The target was the uncharacterized WD repeat-containing protein L84 from Acanthamoeba polyphaga mimivirus.

Target sequence: MLTDRKFVVKTTLDLQDDISSVCCSPCNRYIIIASGNNCQHIYYLCATNLEILFKFKAHDDSIVHLVSTLDGKYIVSSGLDGLIKIWNFKTANLANVLPKRDVRRMKFDVMENMWLDIAESIDISFDEIWQS

Starting minibinder, the first reference: SNLKGSAMFSLMVGGELNAVVRRKDENGRSTLTLAEPDDSKETTPILFYDKDAGEDVTISSYEDLRAYEERRKKRLAAERAKYKKEYLQ

All structures and binding changes described here were computed predictions, not experimental observations.

## Variant 1

Leu34Phe (strand 3), Ser60Tyr (loop) and Leu65Tyr (helix) were together predicted to be severely damaging. Binder Leu34 had paired with the backbone of target Lys10 and Thr11, and binder Leu65 had touched target Phe7. Larger rings may have crowded these sites, but the variant could not be placed reliably, leaving the cause uncertain.

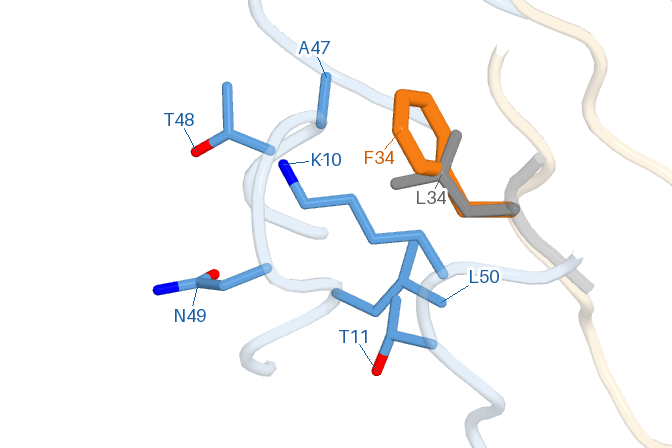
Leu34Phe, with the old side chain gray, the new one orange and target residues, including Lys10, Thr11 and Leu50, blue. These views use one predicted model apiece and draw its polar contacts as dashes; some don't hold up in repeat predictions, and the text doesn't count them.

## Variant 2

Arg29Leu, in strand 3, was predicted to be neutral. Its contact moved from target Gln16 to Asp17, suggesting that the positive charge had contributed little. The reference was unchanged.

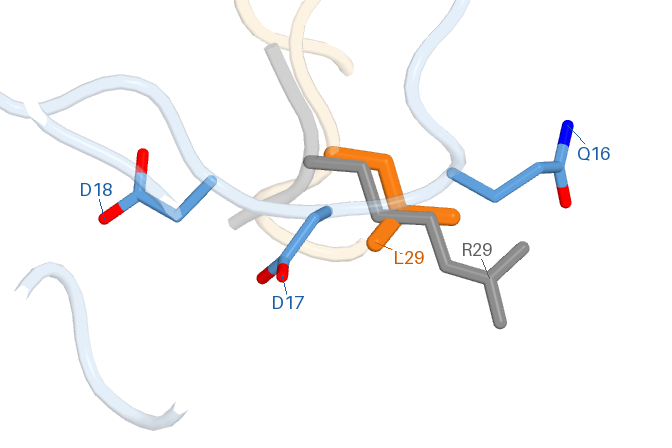
Arg29Leu beside target Gln16, Asp17 and Asp18.

## Variant 3

Phe9Asp (strand 1) with Thr33Ser and Leu34Glu (strand 3) matched the reference in silico and was not kept. Binder Glu34 retained the backbone pairing and formed a salt bridge with target Lys10, perhaps offsetting lost packing against target Thr48 and Leu50. The aspartate traded target Val22 for a hydrogen bond to the Cys24 backbone, while the serine still bonded to target Thr12.

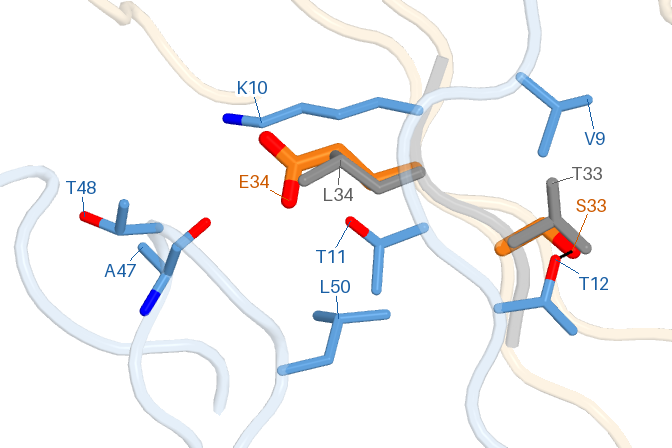
Leu34Glu and Thr33Ser with target Val9 through Thr12.

## Variant 4

With Pro37Asp (strand 3), Thr43Asp (loop) and Glu79His (helix), the binder underperformed heavily in silico. The aspartates formed salt bridges with target Arg5 and Lys6, but binder Glu16 and Asp39 lost theirs to Arg5. Binder positions 37, 43 and 46 also left target Phe7, so the new charge pairs may not have repaid the lost packing.

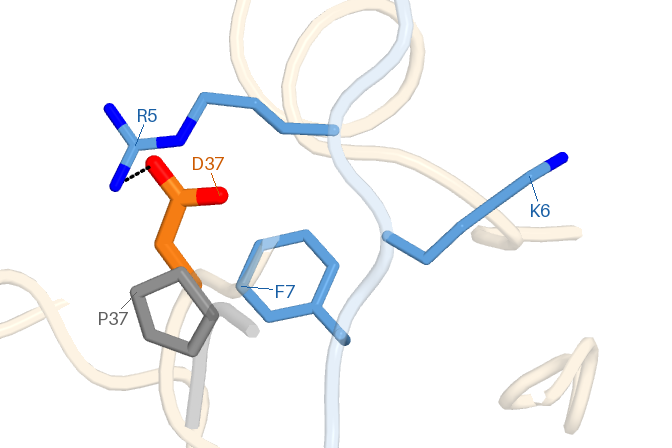
Pro37Asp near target Arg5, Lys6 and Phe7.

## Variant 5

Thr31Met and Ala35Gln (strand 3), combined with Arg80Phe (helix), were predicted to be tolerated, without gain. The longer strand residues reached more of the target, while the phenylalanine exchanged a salt bridge to target Asp117 for contacts including Met111 and Met114. None was retained.

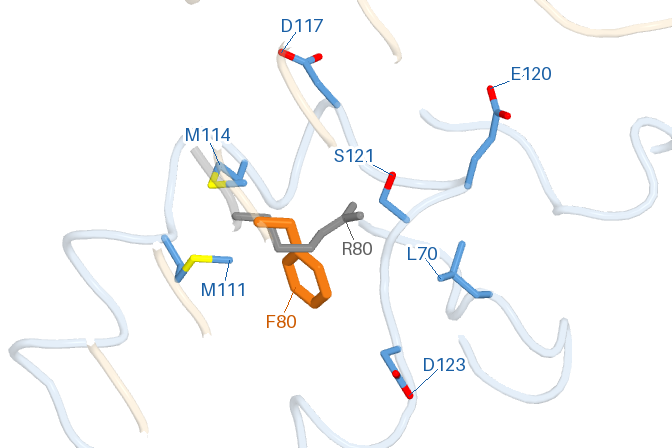
Arg80Phe among target Met111, Met114, Asp117 and Asp123.

## Variant 6

Arg29Thr, in strand 3, probably underperformed the reference in silico. Threonine touched target Gln16 as arginine had, so the local contacts offered no explanation. Farther away, binder Ser61 lost its hydrogen bond to target Asp4.

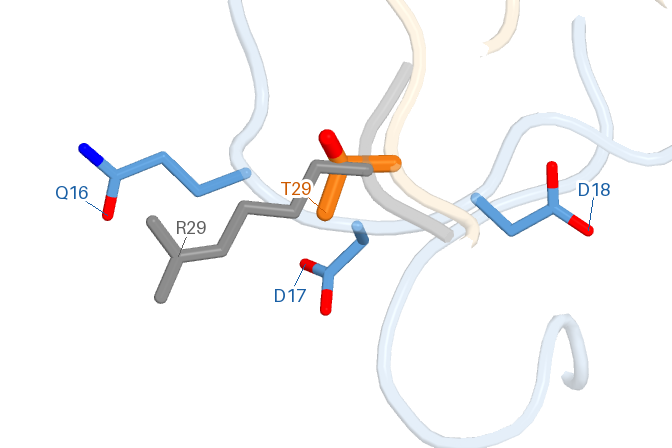
Arg29Thr beside target Gln16, Asp17 and Asp18.

## Variant 7

The strand 3 replacements Gly28Arg, Ser30Asn and Thr33His were predicted to be strongly deleterious. The arginine paired with the backbone of target Asp18, but the asparagine lacked serine's hydrogen bond to the backbone of target Ile19. The binder shifted, giving up contacts with target Val22, Ile31 and Arg5, which may have outweighed any local gain.

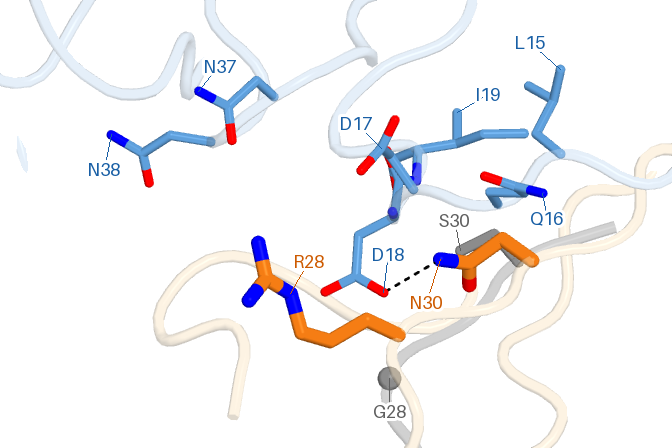
Ser30Asn and Gly28Arg along target Leu15 through Ile19.

## Variant 8

Leu11His (strand 1), Thr31Ile (strand 3) and Tyr62Val (helix) together outperformed the reference in silico and were carried forward. Where leucine had rested against target Asn28 and Ala47, histidine touched Cys24 and hydrogen-bonded to the Ala47 backbone. The isoleucine stayed against target Asp14, and the valine preserved tyrosine's contacts with target Arg5 and Phe7. The polar anchor was a plausible contributor, though it was not tested alone.

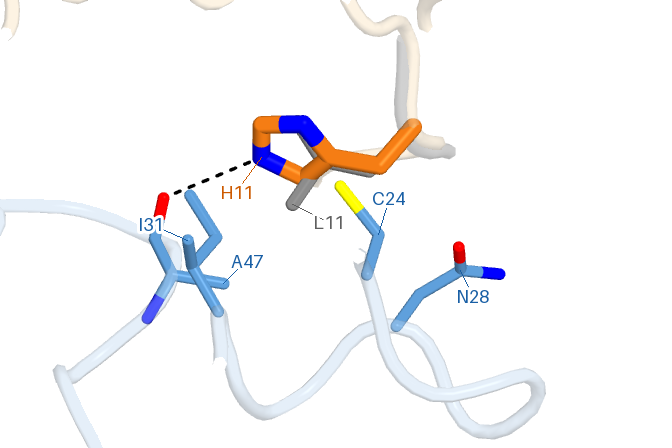
Leu11His with target Cys24, Asn28, Ile31 and Ala47.

## Variant 9

On its own, the loop replacement Ser60Tyr was predicted to be neutral and was not adopted. Both side chains only grazed target Lys6. This pointed to Leu34Phe, Leu65Tyr or both as the problem in variant 1, although the reference had since changed.

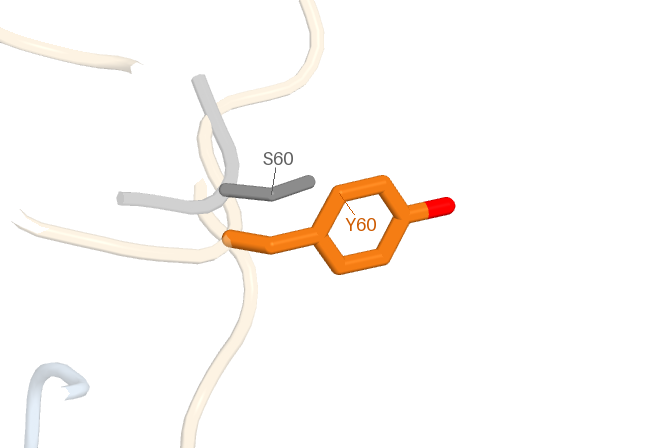
Ser60Tyr, with no target residue near enough to draw.

## Variant 10

Combining Arg22Leu (strand 2), Asp38Thr (strand 3) and Glu63Ser (helix) was predicted to be beneficial, giving a new reference. Leucine stayed against target Ile19 without arginine's hydrogen bonds. Threonine kept the backbone pairing with target Lys6 and added packing against Phe7. Serine removed a negative charge near target Asp4 and gained a hydrogen bond to it. Any of these could have helped.

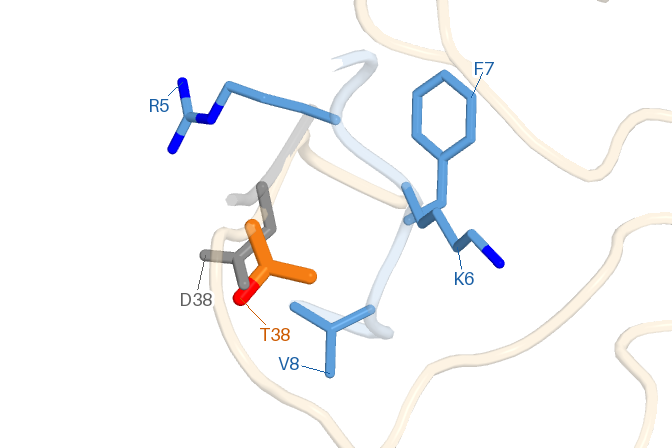
Asp38Thr alongside target Arg5 through Val8.

## Variant 11

Thr33Gln and Glu36Ser (strand 3) with Thr44Val (loop) underperformed slightly in silico. Backbone pairing with target Phe7 and Val8 survived, but the serine could not reproduce glutamate's salt bridge to target Lys10. Binder Leu34 also lost packing against target Lys10 and Thr11, suggesting a looser fit there.

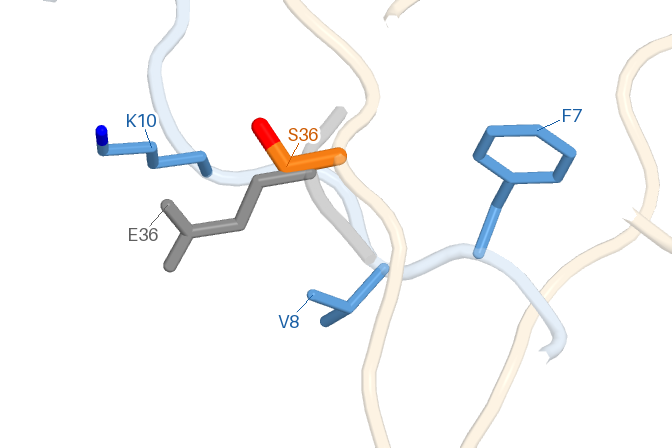
Glu36Ser near target Phe7, Val8 and Lys10.

## Variant 12

In the same loop, Thr44Ile was predicted to be tolerated but did not displace the reference. Isoleucine kept the backbone bond to target Phe7 and added contact with Val8. The backbone seemed to matter more here than the side chain.

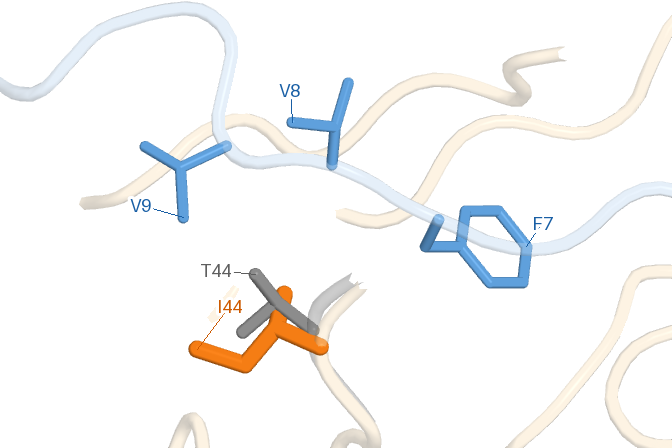
Thr44Ile beside target Phe7, Val8 and Val9.

## Variant 13

Met12Glu (strand 1), Ala35Phe (strand 3) and Tyr83Phe (helix) came out level with the reference in silico and were set aside. The glutamate largely withdrew from target Asn28. Binder Phe35 added target Val9, and binder Phe83 reached beyond target Phe126 to Phe108, Leu116 and Trp130. Gains and losses may have cancelled.

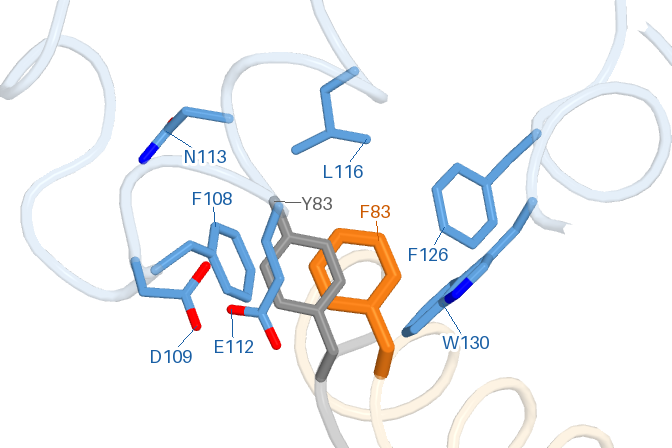
Tyr83Phe among target Phe108, Leu116, Phe126 and Trp130.

## Variant 14

Ile31Val and Leu32Gln (strand 3) plus Ile46Leu (strand 4) were predicted to be highly damaging. The conservative replacements kept their contacts with target Asp14 and Phe7. Glutamine still paired with the backbone of target Leu13, but both it and binder Ser30 lost target Ile19. A polar amide in hydrophobic surroundings was the likeliest cause, though not isolated.

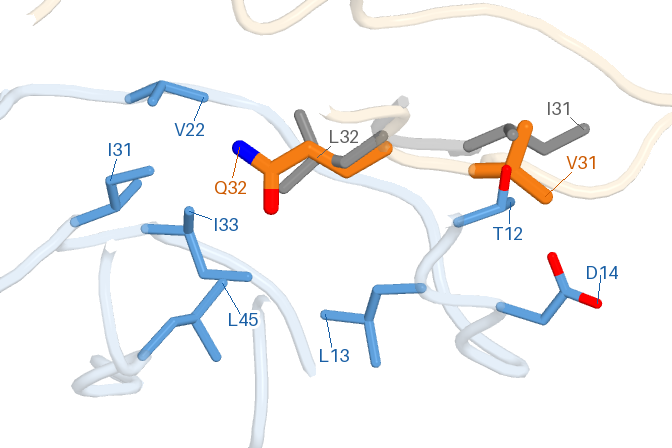
Leu32Gln and Ile31Val with target Thr12, Leu13, Asp14 and Val22.

## Variant 15

Phe9Val, in strand 1, was predicted to be slightly advantageous and entered the reference. Valine maintained the contact with target Val22, while binder His11 gained target Asn28 and Ile31, and binder Val13 gained target Thr48. The side chain may have let its strand settle more closely.

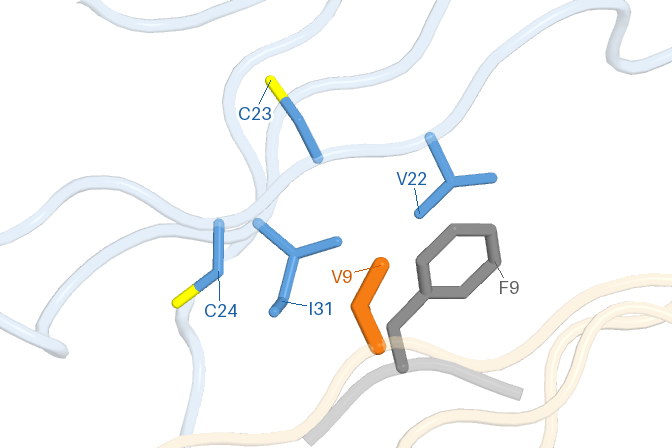
Phe9Val near target Val22, Cys23, Cys24 and Ile31.

## Variant 16

At the same position, Val9Tyr was predicted to be neutral, so valine stayed. Tyrosine also touched target Val22, although binder His11 lost its added packing. That an aromatic ring fared about as well suggested that any size preference was weak.

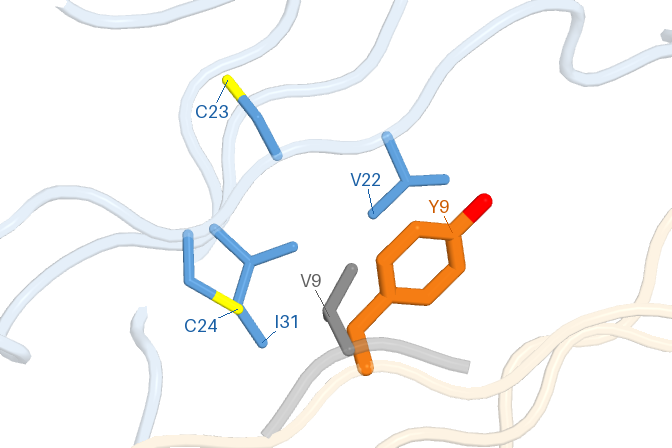
Val9Tyr near target Val22, Cys23, Cys24 and Ile31.

## Variant 17

His11Phe (strand 1), Ala35Tyr (strand 3) and Glu79Leu (helix) performed like the reference in silico and were not kept. Phenylalanine lay against target Ala47 instead of hydrogen-bonding to it, the tyrosine added target Val9, and the leucine reached target Met114. The extra packing may have compensated for the missing bond.

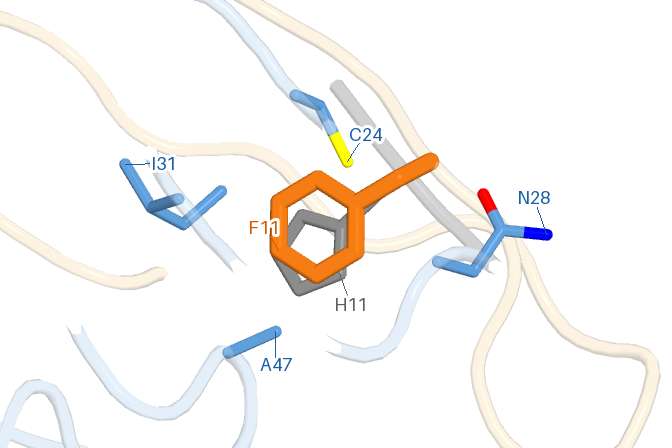
His11Phe with target Cys24, Asn28, Ile31 and Ala47.

## Variant 18

The strand 2 replacement Glu16Asn was predicted to be tolerated, leaving the reference in place. It removed a salt bridge to target Arg5, which was perhaps dispensable because binder Asp39 also paired with that arginine.

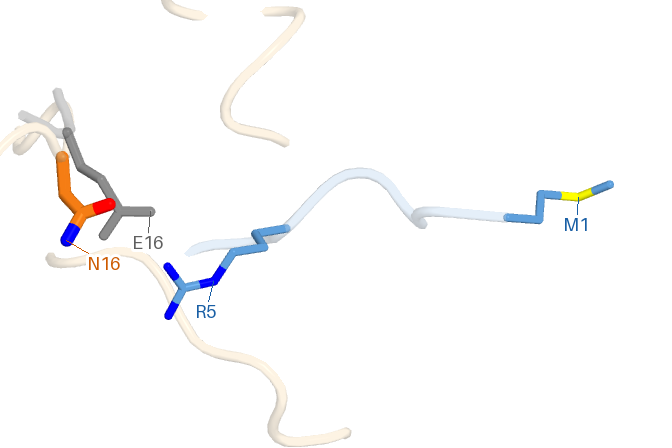
Glu16Asn beside target Met1 and Arg5.

## Variant 19

Leu3Ser (strand 1), Pro37Glu (strand 3) and Tyr83Ile (helix) were jointly predicted to be neutral and were not adopted. Binder position 3 had scarcely engaged the target. The glutamate swapped proline's packing against target Arg5 and Phe7 for a salt bridge to Arg5. Binder position 83 moved from target Trp115, Leu116 and Phe126 to Lys107, Met111 and Trp130, suggesting a loosely defined contact.

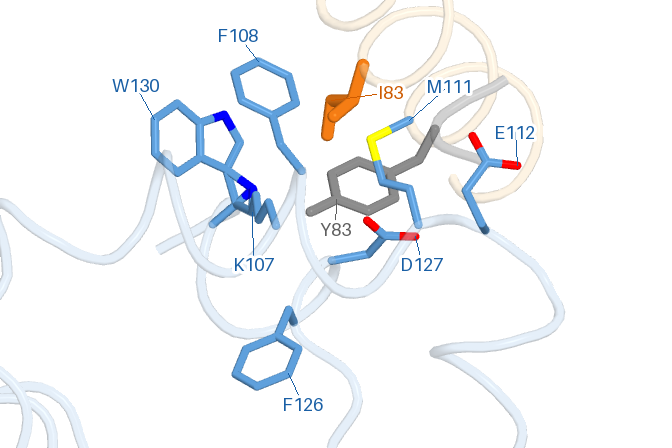
Tyr83Ile among target Lys107, Met111, Phe126 and Trp130.

## Final design

Variant 15 was the best overall, far outperforming the start in silico with a confidently predicted interface. It carried Phe9Val, Leu11His, Arg22Leu, Thr31Ile, Asp38Thr, Tyr62Val and Glu63Ser.

Final sequence: SNLKGSAMVSHMVGGELNAVVLRKDENGRSILTLAEPTDSKETTPILFYDKDAGEDVTISSVSDLRAYEERRKKRLAAERAKYKKEYLQ

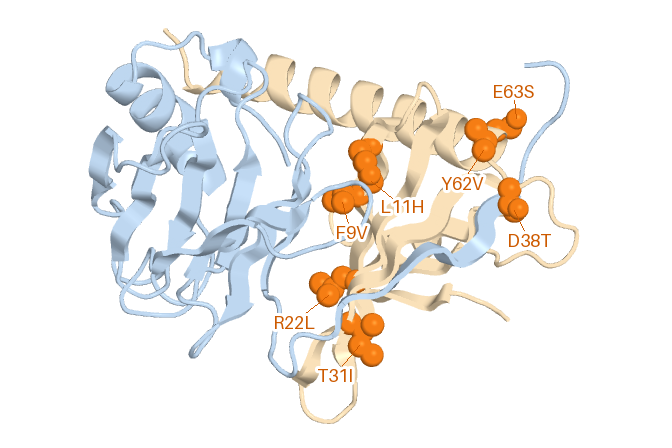
The final complex, with the target pale blue, the binder pale orange and side chains differing from the start as orange spheres.

The predictions favored a binder whose strand 3 paired with the target backbone from Lys6 to Leu13. Along it, the best design had a small hydrogen-bonding serine at 30, leucines at 32 and 34, and a glutamate at 36 facing target Lys10. Target Phe7 was surrounded by compact or aliphatic side chains at binder positions 35, 37, 38, 46, 59, 62 and 65.

The favored combinations also placed histidine at binder position 11 by target Ala47, leucine at 22 against target Ile19, and uncharged serine at 63 by target Asp4. Only valine at binder position 9 showed a predicted benefit alone, and it was slight. Binder positions 16, 35, 44, 60 and 83 were permissive.

The predictions argued, from combined replacements only, against a polar residue at binder position 32, enlarging 28, 30 and 33 together, aspartates at both 37 and 43, and aromatic rings at both 34 and 65.